Biochemist: The target is an XAC0095 family protein from Dyella flava.

Its sequence is: MNQAKRAGLPGPGYLLTREGRRQLEMLRDQFYLMAEIAFVTTQSENDEPLQITRSLLGMCYENHARQLHEILDAIKPT

The starting minibinder is: DAESELQKALRKIAKAVKKSKDSAIKRQWLKLAIVFLKAQAARSSSEAIKEFKEVKEEAKKLRKLAPDDEELQELLDRAEELADEAVEEKKQ

Co-folded model of the target and the binder:
Amino acid sequence: MNQAKRAGLPGPGYLLTREGRRQLEMLRDQFYLMAEIAFVTTQSENDEPLQITRSLLGMCYENHARQLHEILDAIKPT
Amino acid sequence: DAESELQKALRKIAKAVKKSKDSAIKRQWLKLAIVFLKAQAARSSSEAIKEFKEVKEEAKKLRKLAPDDEELQELLDRAEELADEAVEEKKQ
């Protein structure tokens, strides 16, 4: 039913699979966790904030980019 | 999956830790969060397993720093369980 409706309509859109949506939600949640890290450390003025190394930050952004790349590769034109 | 649920648990723990005036609790939570980020960014299953095992150990240390905080105790118990589950998922 739904497959036939999509096949009958040339659409300027894209389809995201259920697995792709799950991967995107995980990526969003990793950004939320990084935000929580930043918010917690800004309240400890008497202690030097523990540093997130540039290497760890680079690893995180690279991992985010890889996940996003996989999600984009899985998206199909309608 | 266990990794996604662990991430959610860590976000709840962050909110609970934010209420604390104890800088040792905040520093230990940051160590826990950093090890979790390393686990997520791991390039191999064996490295991810190592890092998720360390997530469990850092959660135990945080739990010991706040023995009277029932909310944090429950969240950290859950995080330790999820870390074990994440290890098992990576072995498959």

Everything said here about structures and binding comes from computed predictions rather than measurements.

What happens when the binder's Asp1 is changed to Ser?

Structural biologist: The mutant ranks about the same as the start. Asp1 sits in a loop and forms a salt bridge with the target's Arg22, whereas serine finds no stable partner. That bridge seems dispensable, and the starting design remains the current lead.

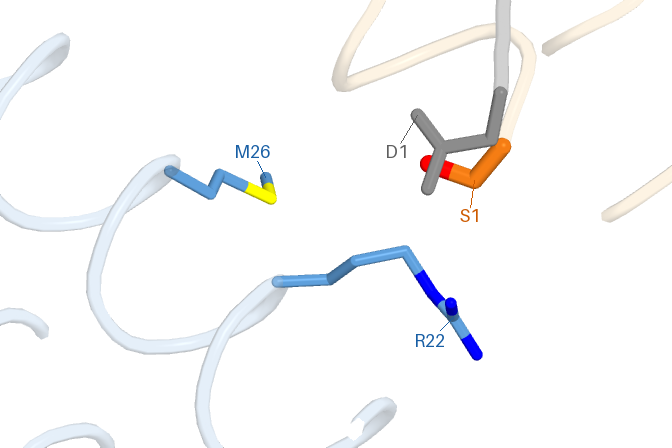
Asp1 to Ser beside target Arg22 and Met26, with the old side chain in gray, the new one in orange and target residues in blue. Each close-up shows one of several predicted models, with close polar atoms joined by dashes; only those that persist from model to model count as bonds in the text.

Biochemist: What about Lys8 to Leu, in the binder's first helix?

Structural biologist: Predicted binding is essentially unchanged. The lysine only grazes target Asp29, and leucine makes no lasting contact. Elsewhere, binder Trp29 meets target Leu33, and binder Gln40 loses a backbone hydrogen bond to target Asn63. Lys8 stays.

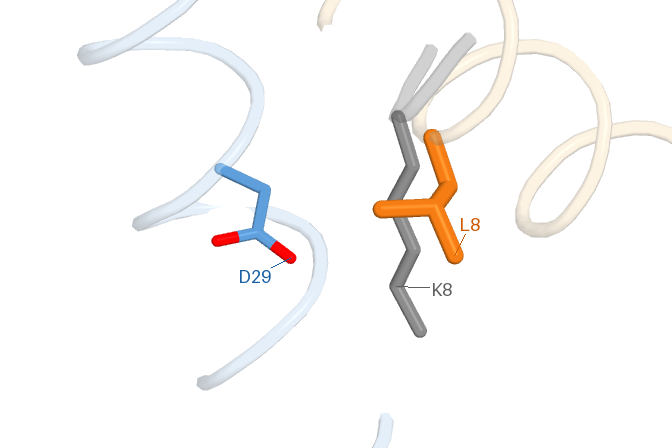
Lys8 to Leu, shown with target Asp29.

Biochemist: And Lys38 to Arg, in the second helix?

Structural biologist: It comes out level with the current lead. Arginine rests against target Leu56, which lysine only brushes, and it preserves the positive charge. The closer contact brings no evident advantage, so the swap is not kept.

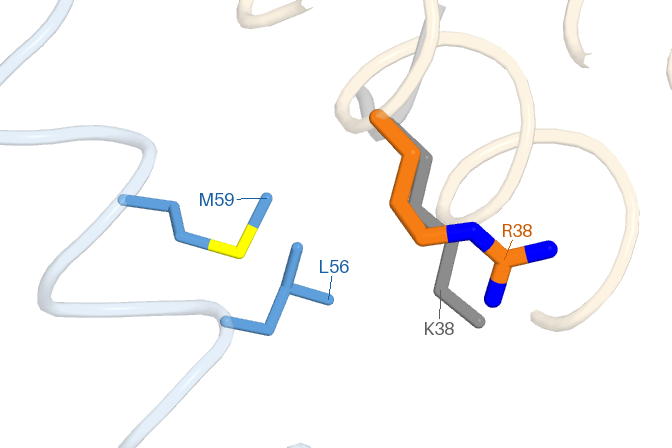
Lys38 to Arg, with target Leu56 and Met59.

Biochemist: How does Leu10 to Ala fare?

Structural biologist: The ranking hardly moves, and Leu10 is retained. This first-helix leucine lies at the fringe of target Leu33, beyond alanine's reach. Other contacts shift: binder Trp29 trades target Glu36 for Leu33, binder Ala41 meets target Asn63, and binder Gln7 loses its hydrogen bond to the target backbone.

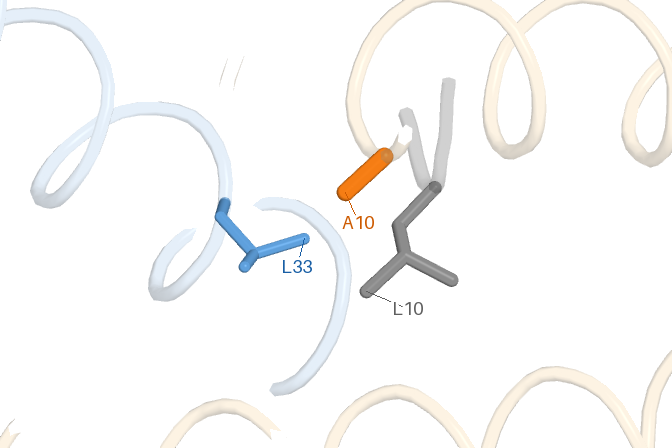
Leu10 to Ala, shown with target Leu33.

Biochemist: What does Ala33 to Gln do in the binder's second helix?

Structural biologist: That mutant is predicted to bind more weakly. Alanine's methyl group sits directly against target Ile37. With glutamine, the binder cannot be placed reliably on the target, so its new contacts are unknown. A plausible inference is that the longer, polar side chain does not fit this close hydrophobic contact. Alanine stays.

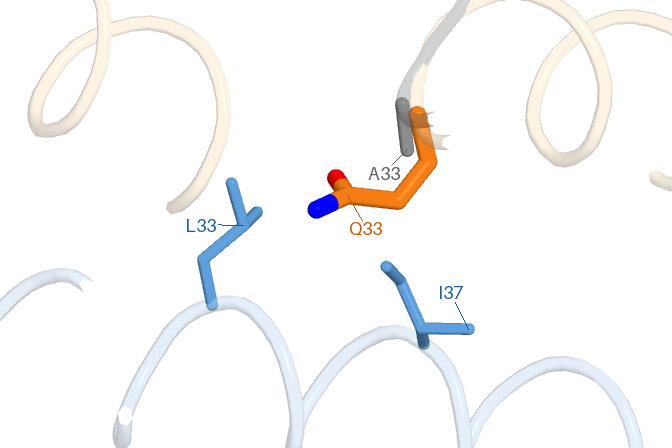
Ala33 to Gln, with the mutant overlaid on the earlier design's pose beside target Leu33 and Ile37.

Biochemist: What about Gln7 to Leu, in the first helix?

Structural biologist: It gives a predicted gain and becomes the current lead. Glutamine hydrogen-bonds to the backbone of target Met26 and lies against the target's Asp29 and Gln30. Leucine gives up the hydrogen bond, keeps those neighbours and reaches target Leu33. Binder Leu37 also picks up target Met34, and binder Ala41 picks up target Asn63. Covering the hydrophobic Leu33 is probably worth more here than a polar bond that water can replace.

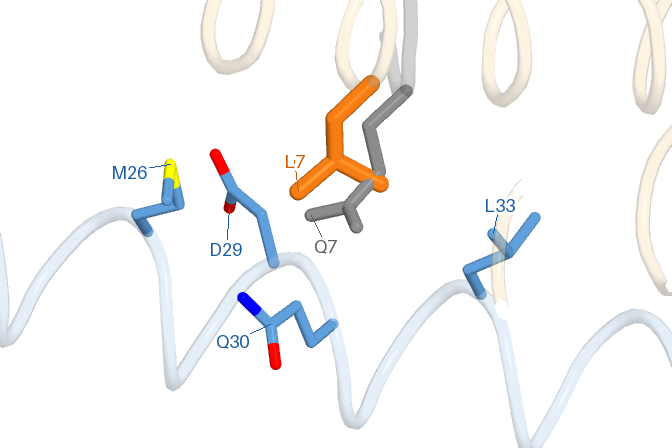
Gln7 to Leu among target Met26, Asp29, Gln30 and Leu33.

Biochemist: With Leu7 in place, what comes of the binder's Leu30 to Gln?

Structural biologist: This mutant is predicted to bind more tightly, and the swap is carried forward. Leu30, in the second helix, leans on target Ile37. Glutamine instead hydrogen-bonds to that residue's backbone while resting against target Val40. Binder Ser4 and Ile34 gain contact with target Met26 and Ile37, respectively, though binder Arg27 lets go of target Glu48 and Leu50. The likely lesson is that a hydrophobic patch can still offer a backbone group to a well-placed amide.

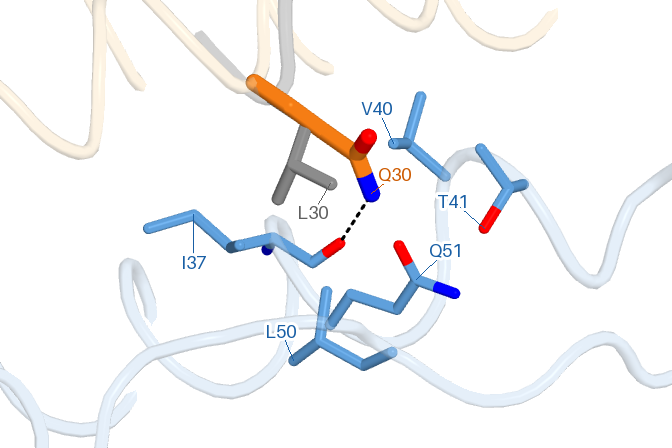
Leu30 to Gln, with target Ile37, Val40, Thr41, Leu50 and Gln51.

Biochemist: How does Lys38 to Phe compare?

Structural biologist: It comes out behind in the prediction, so lysine stays. In the current lead, Lys38 lies against target Leu56, and the ring adds target Met59. The binder's first helix also changes its contacts: Leu10 gains target Leu33, and Val17 and Lys18 gain target Val40, but Ser4, Leu7 and Arg11 lose their packing against target Met26, Leu33 and Glu36, respectively. Perhaps a rigid ring shifts how the binder sits, where flexible lysine or arginine can adapt.

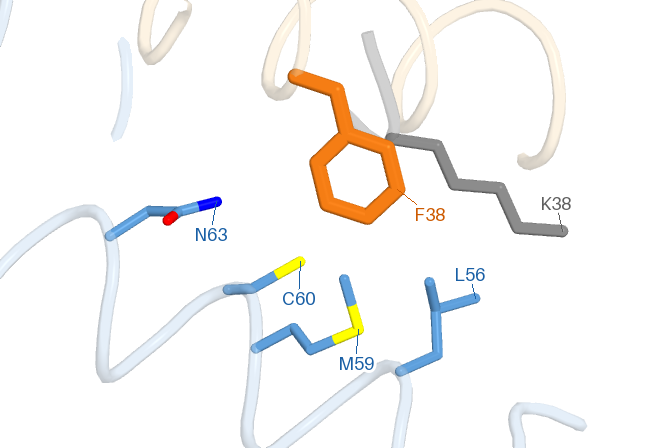
Lys38 to Phe near target Leu56, Met59, Cys60 and Asn63.

Biochemist: And Ala41 to Val, further along the second helix?

Structural biologist: It ranks better, and Val41 joins Leu7 and Gln30 in the current lead. Alanine touches target Met59 and Asn63, and valine keeps them while extending to Cys60. Its extra methyl groups seem to fill spare room beside these sulfur-containing side chains. Changes further away may contribute too: binder Arg11 gains target Leu33 and binder Arg27 forms a salt bridge with target Glu48, while binder Leu37 and Gln40 lose the target's Leu33 and Gln30, respectively.

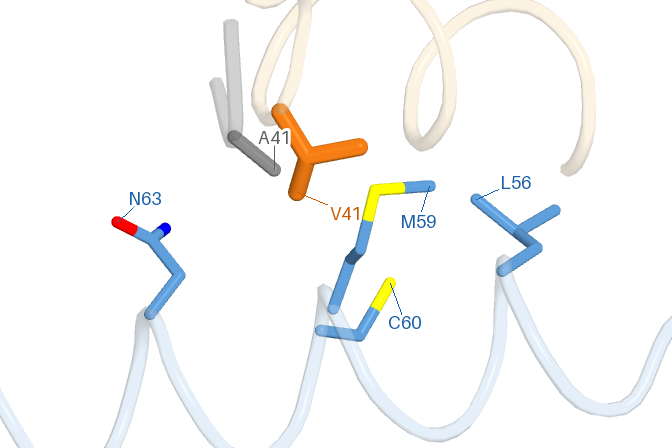
Ala41 to Val, with target Leu56, Met59, Cys60 and Asn63.

Biochemist: What happens with Lys18 to Ser?

Structural biologist: There is no real change in predicted binding. Both side chains merely skim target Gln43 from the binder's first helix, so there is apparently little to lose or gain. The swap is set aside.

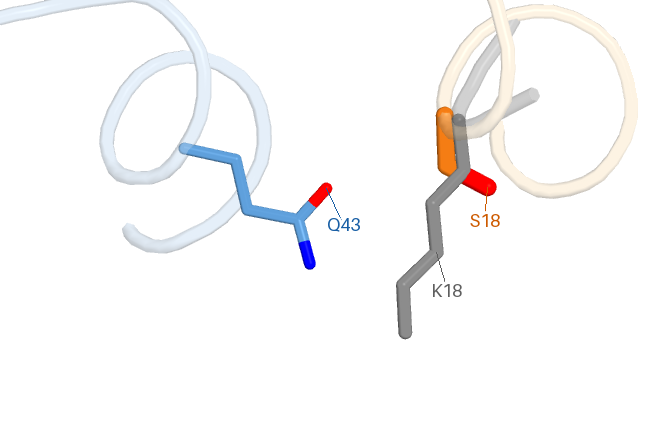
Lys18 to Ser beside target Gln43.

Biochemist: What about the binder's Gln30 to Ile?

Structural biologist: That is a predicted loss. Glutamine bonds to the backbone of target Ile37 and here touches target Val40 and Leu50. Isoleucine contacts Val40 and Thr41, but its side chain cannot form a hydrogen bond, and binder Ile34 also slips off Ile37. Both leucine and isoleucine trail glutamine at this position, which supports the idea that the backbone bond matters. Glutamine is kept.

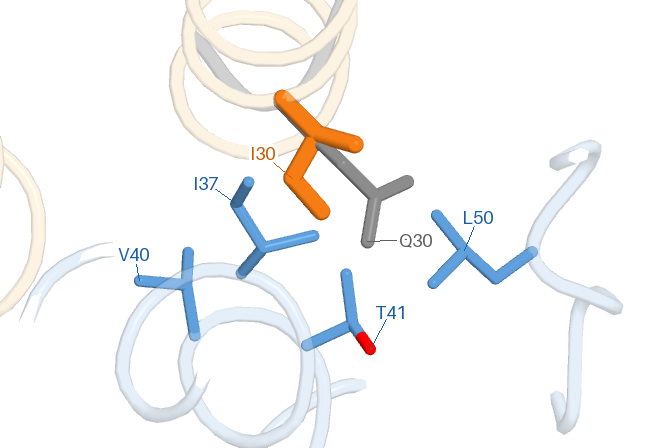
Binder Gln30 to Ile, with target Ile37, Val40, Thr41 and Leu50.

Biochemist: How does Arg43 to Gly do, in the loop after the second helix?

Structural biologist: It ranks alongside the current lead and is not adopted. Arginine forms a salt bridge with target Glu62, and glycine has no persistent contact. The charge pair may add little because both partners can interact with water instead.

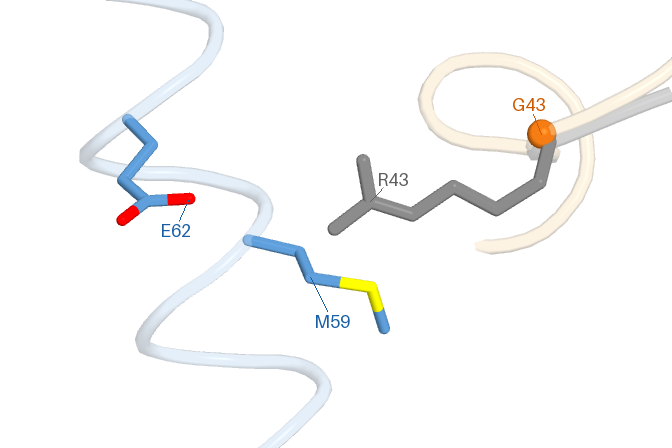
Arg43 to Gly near target Met59 and Glu62.

Biochemist: And the binder's Asp69 to Asn?

Structural biologist: The prediction is much the same. Neither residue holds any contact with the target from this loop, which probably explains why removing the charge matters so little. Asp69 remains.

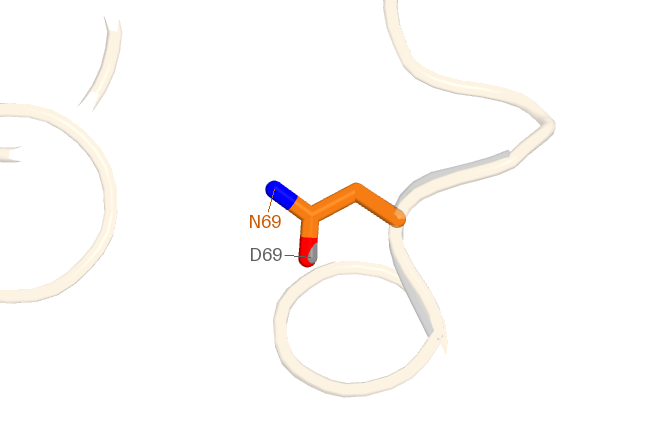
Asp69 to Asn, with no target residue close enough to be drawn.

Biochemist: What does Arg27 to Lys do?

Structural biologist: It is predicted to bind about equally well. Arginine, in the second helix, pairs with target Glu48, while lysine only just reaches that residue and target Thr41. The charge is preserved, but the salt bridge itself appears unnecessary. The current lead stands.

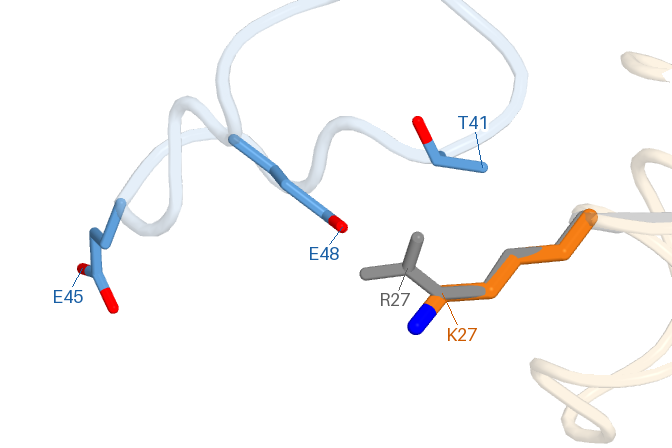
Arg27 to Lys, with target Thr41, Glu45 and Glu48.

Biochemist: What about Arg43 to Ile?

Structural biologist: The two designs roughly tie in the prediction. The salt bridge to target Glu62 gives way to a glancing contact with target Met59. Together with the glycine mutant, this suggests that the loop position contributes little. Arginine stays.

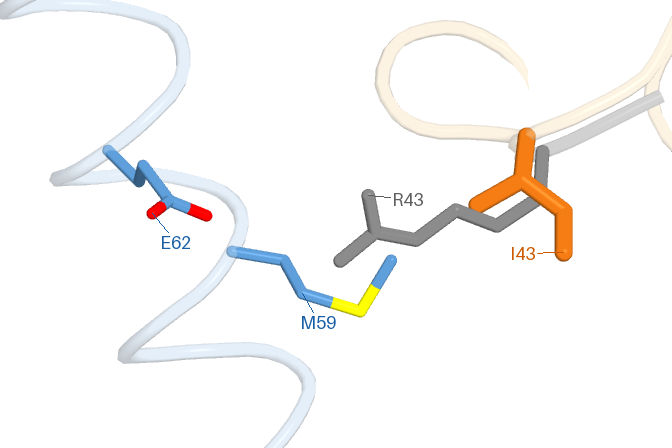
Arg43 to Ile beside target Met59 and Glu62.

Biochemist: How does Lys18 to Ala turn out?

Structural biologist: It shows neither a predicted gain nor a loss, and is not kept. The faint contact with target Gln43 disappears. As with serine, shortening this side chain seems to remove nothing important.

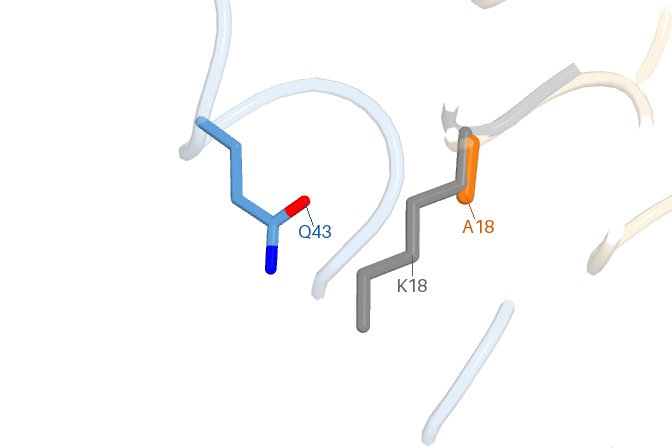
Lys18 to Ala, shown with target Gln43.

Biochemist: And Ile34 to Met, in the second helix?

Structural biologist: The ranking holds about steady. Isoleucine touches target Ile37, and the longer methionine also reaches target Leu50 and Ile52. The contacts alone do not explain why that wider hydrophobic coverage brings no benefit. Ile34 is retained.

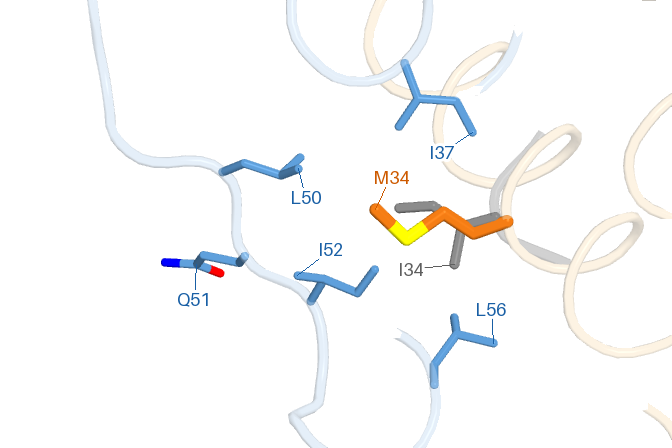
Ile34 to Met among target Ile37, Leu50, Gln51, Ile52 and Leu56.

Biochemist: What happens with Ala14 to Glu, in the first helix?

Structural biologist: The mutant is predicted to bind far worse, and alanine stays. Ala14 fits against target Glu36, so glutamate puts a negative charge right beside another. Binder Arg11 loses its salt bridge and packing with Glu36, as well as its contact with target Leu33. Binder Lys18 now pairs with Glu36 and binder Leu7 reaches target Met26, but these do not compensate. Charge repulsion, perhaps with crowding, is the likely cause.

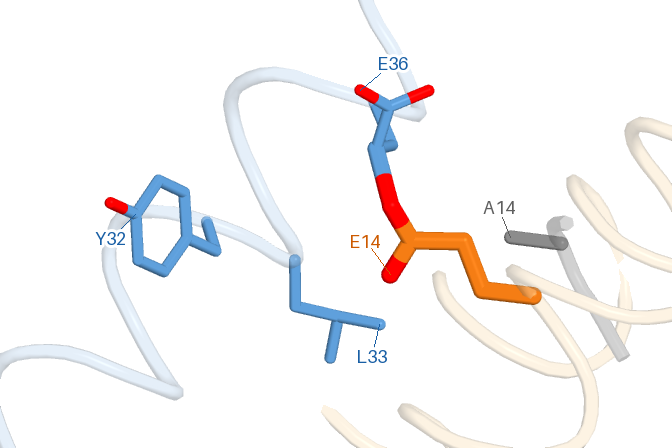
Ala14 to Glu, with target Tyr32, Leu33 and Glu36.

Biochemist: Which design comes out best overall?

Structural biologist: The one carrying Gln7 to Leu, Leu30 to Gln and Ala41 to Val. It ranks far better than the start, and its interface is predicted with confidence.

Its sequence is: DAESELLKALRKIAKAVKKSKDSAIKRQWQKLAIVFLKAQVARSSSEAIKEFKEVKEEAKKLRKLAPDDEELQELLDRAEELADEAVEEKKQ

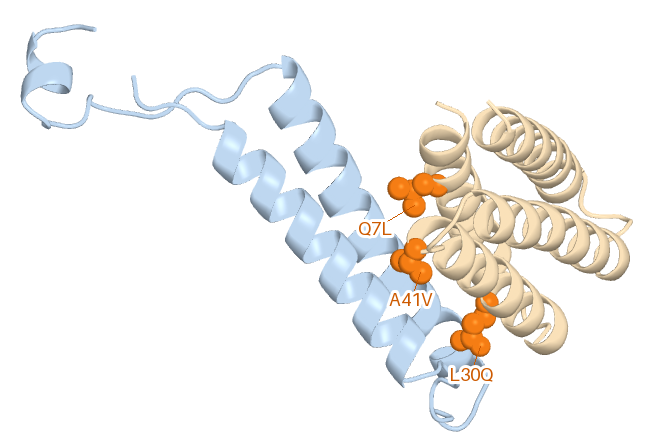
The whole final complex, with the target in pale blue, the binder in pale orange and the side chains that differ from the start as orange spheres.

Biochemist: So what does this target want from a binder?

Structural biologist: The predictions favor two helices covering the target's hydrophobic surface around Leu33, Ile37, Val40, Met59 and Cys60. On the binder, they favor leucine at position 7 to reach Leu33, valine at 41 to reach Cys60, and glutamine at 30 to hydrogen-bond with the backbone of Ile37. Binder Trp29, Phe36 and Leu37 supply further hydrophobic contact, and Arg11 pairs with target Asp29 and Glu36, although no swap tests those positions.

The binder's salt bridges from positions 1, 27 and 43 look individually optional. Alanine suits the close contacts at 14 and 33, either isoleucine or methionine serves at 34, and flexible lysine or arginine suits 38. The predictions argue against glutamine at 33, phenylalanine at 38, leucine or isoleucine at 30 and, above all, a negative charge at 14 facing the target's Glu36.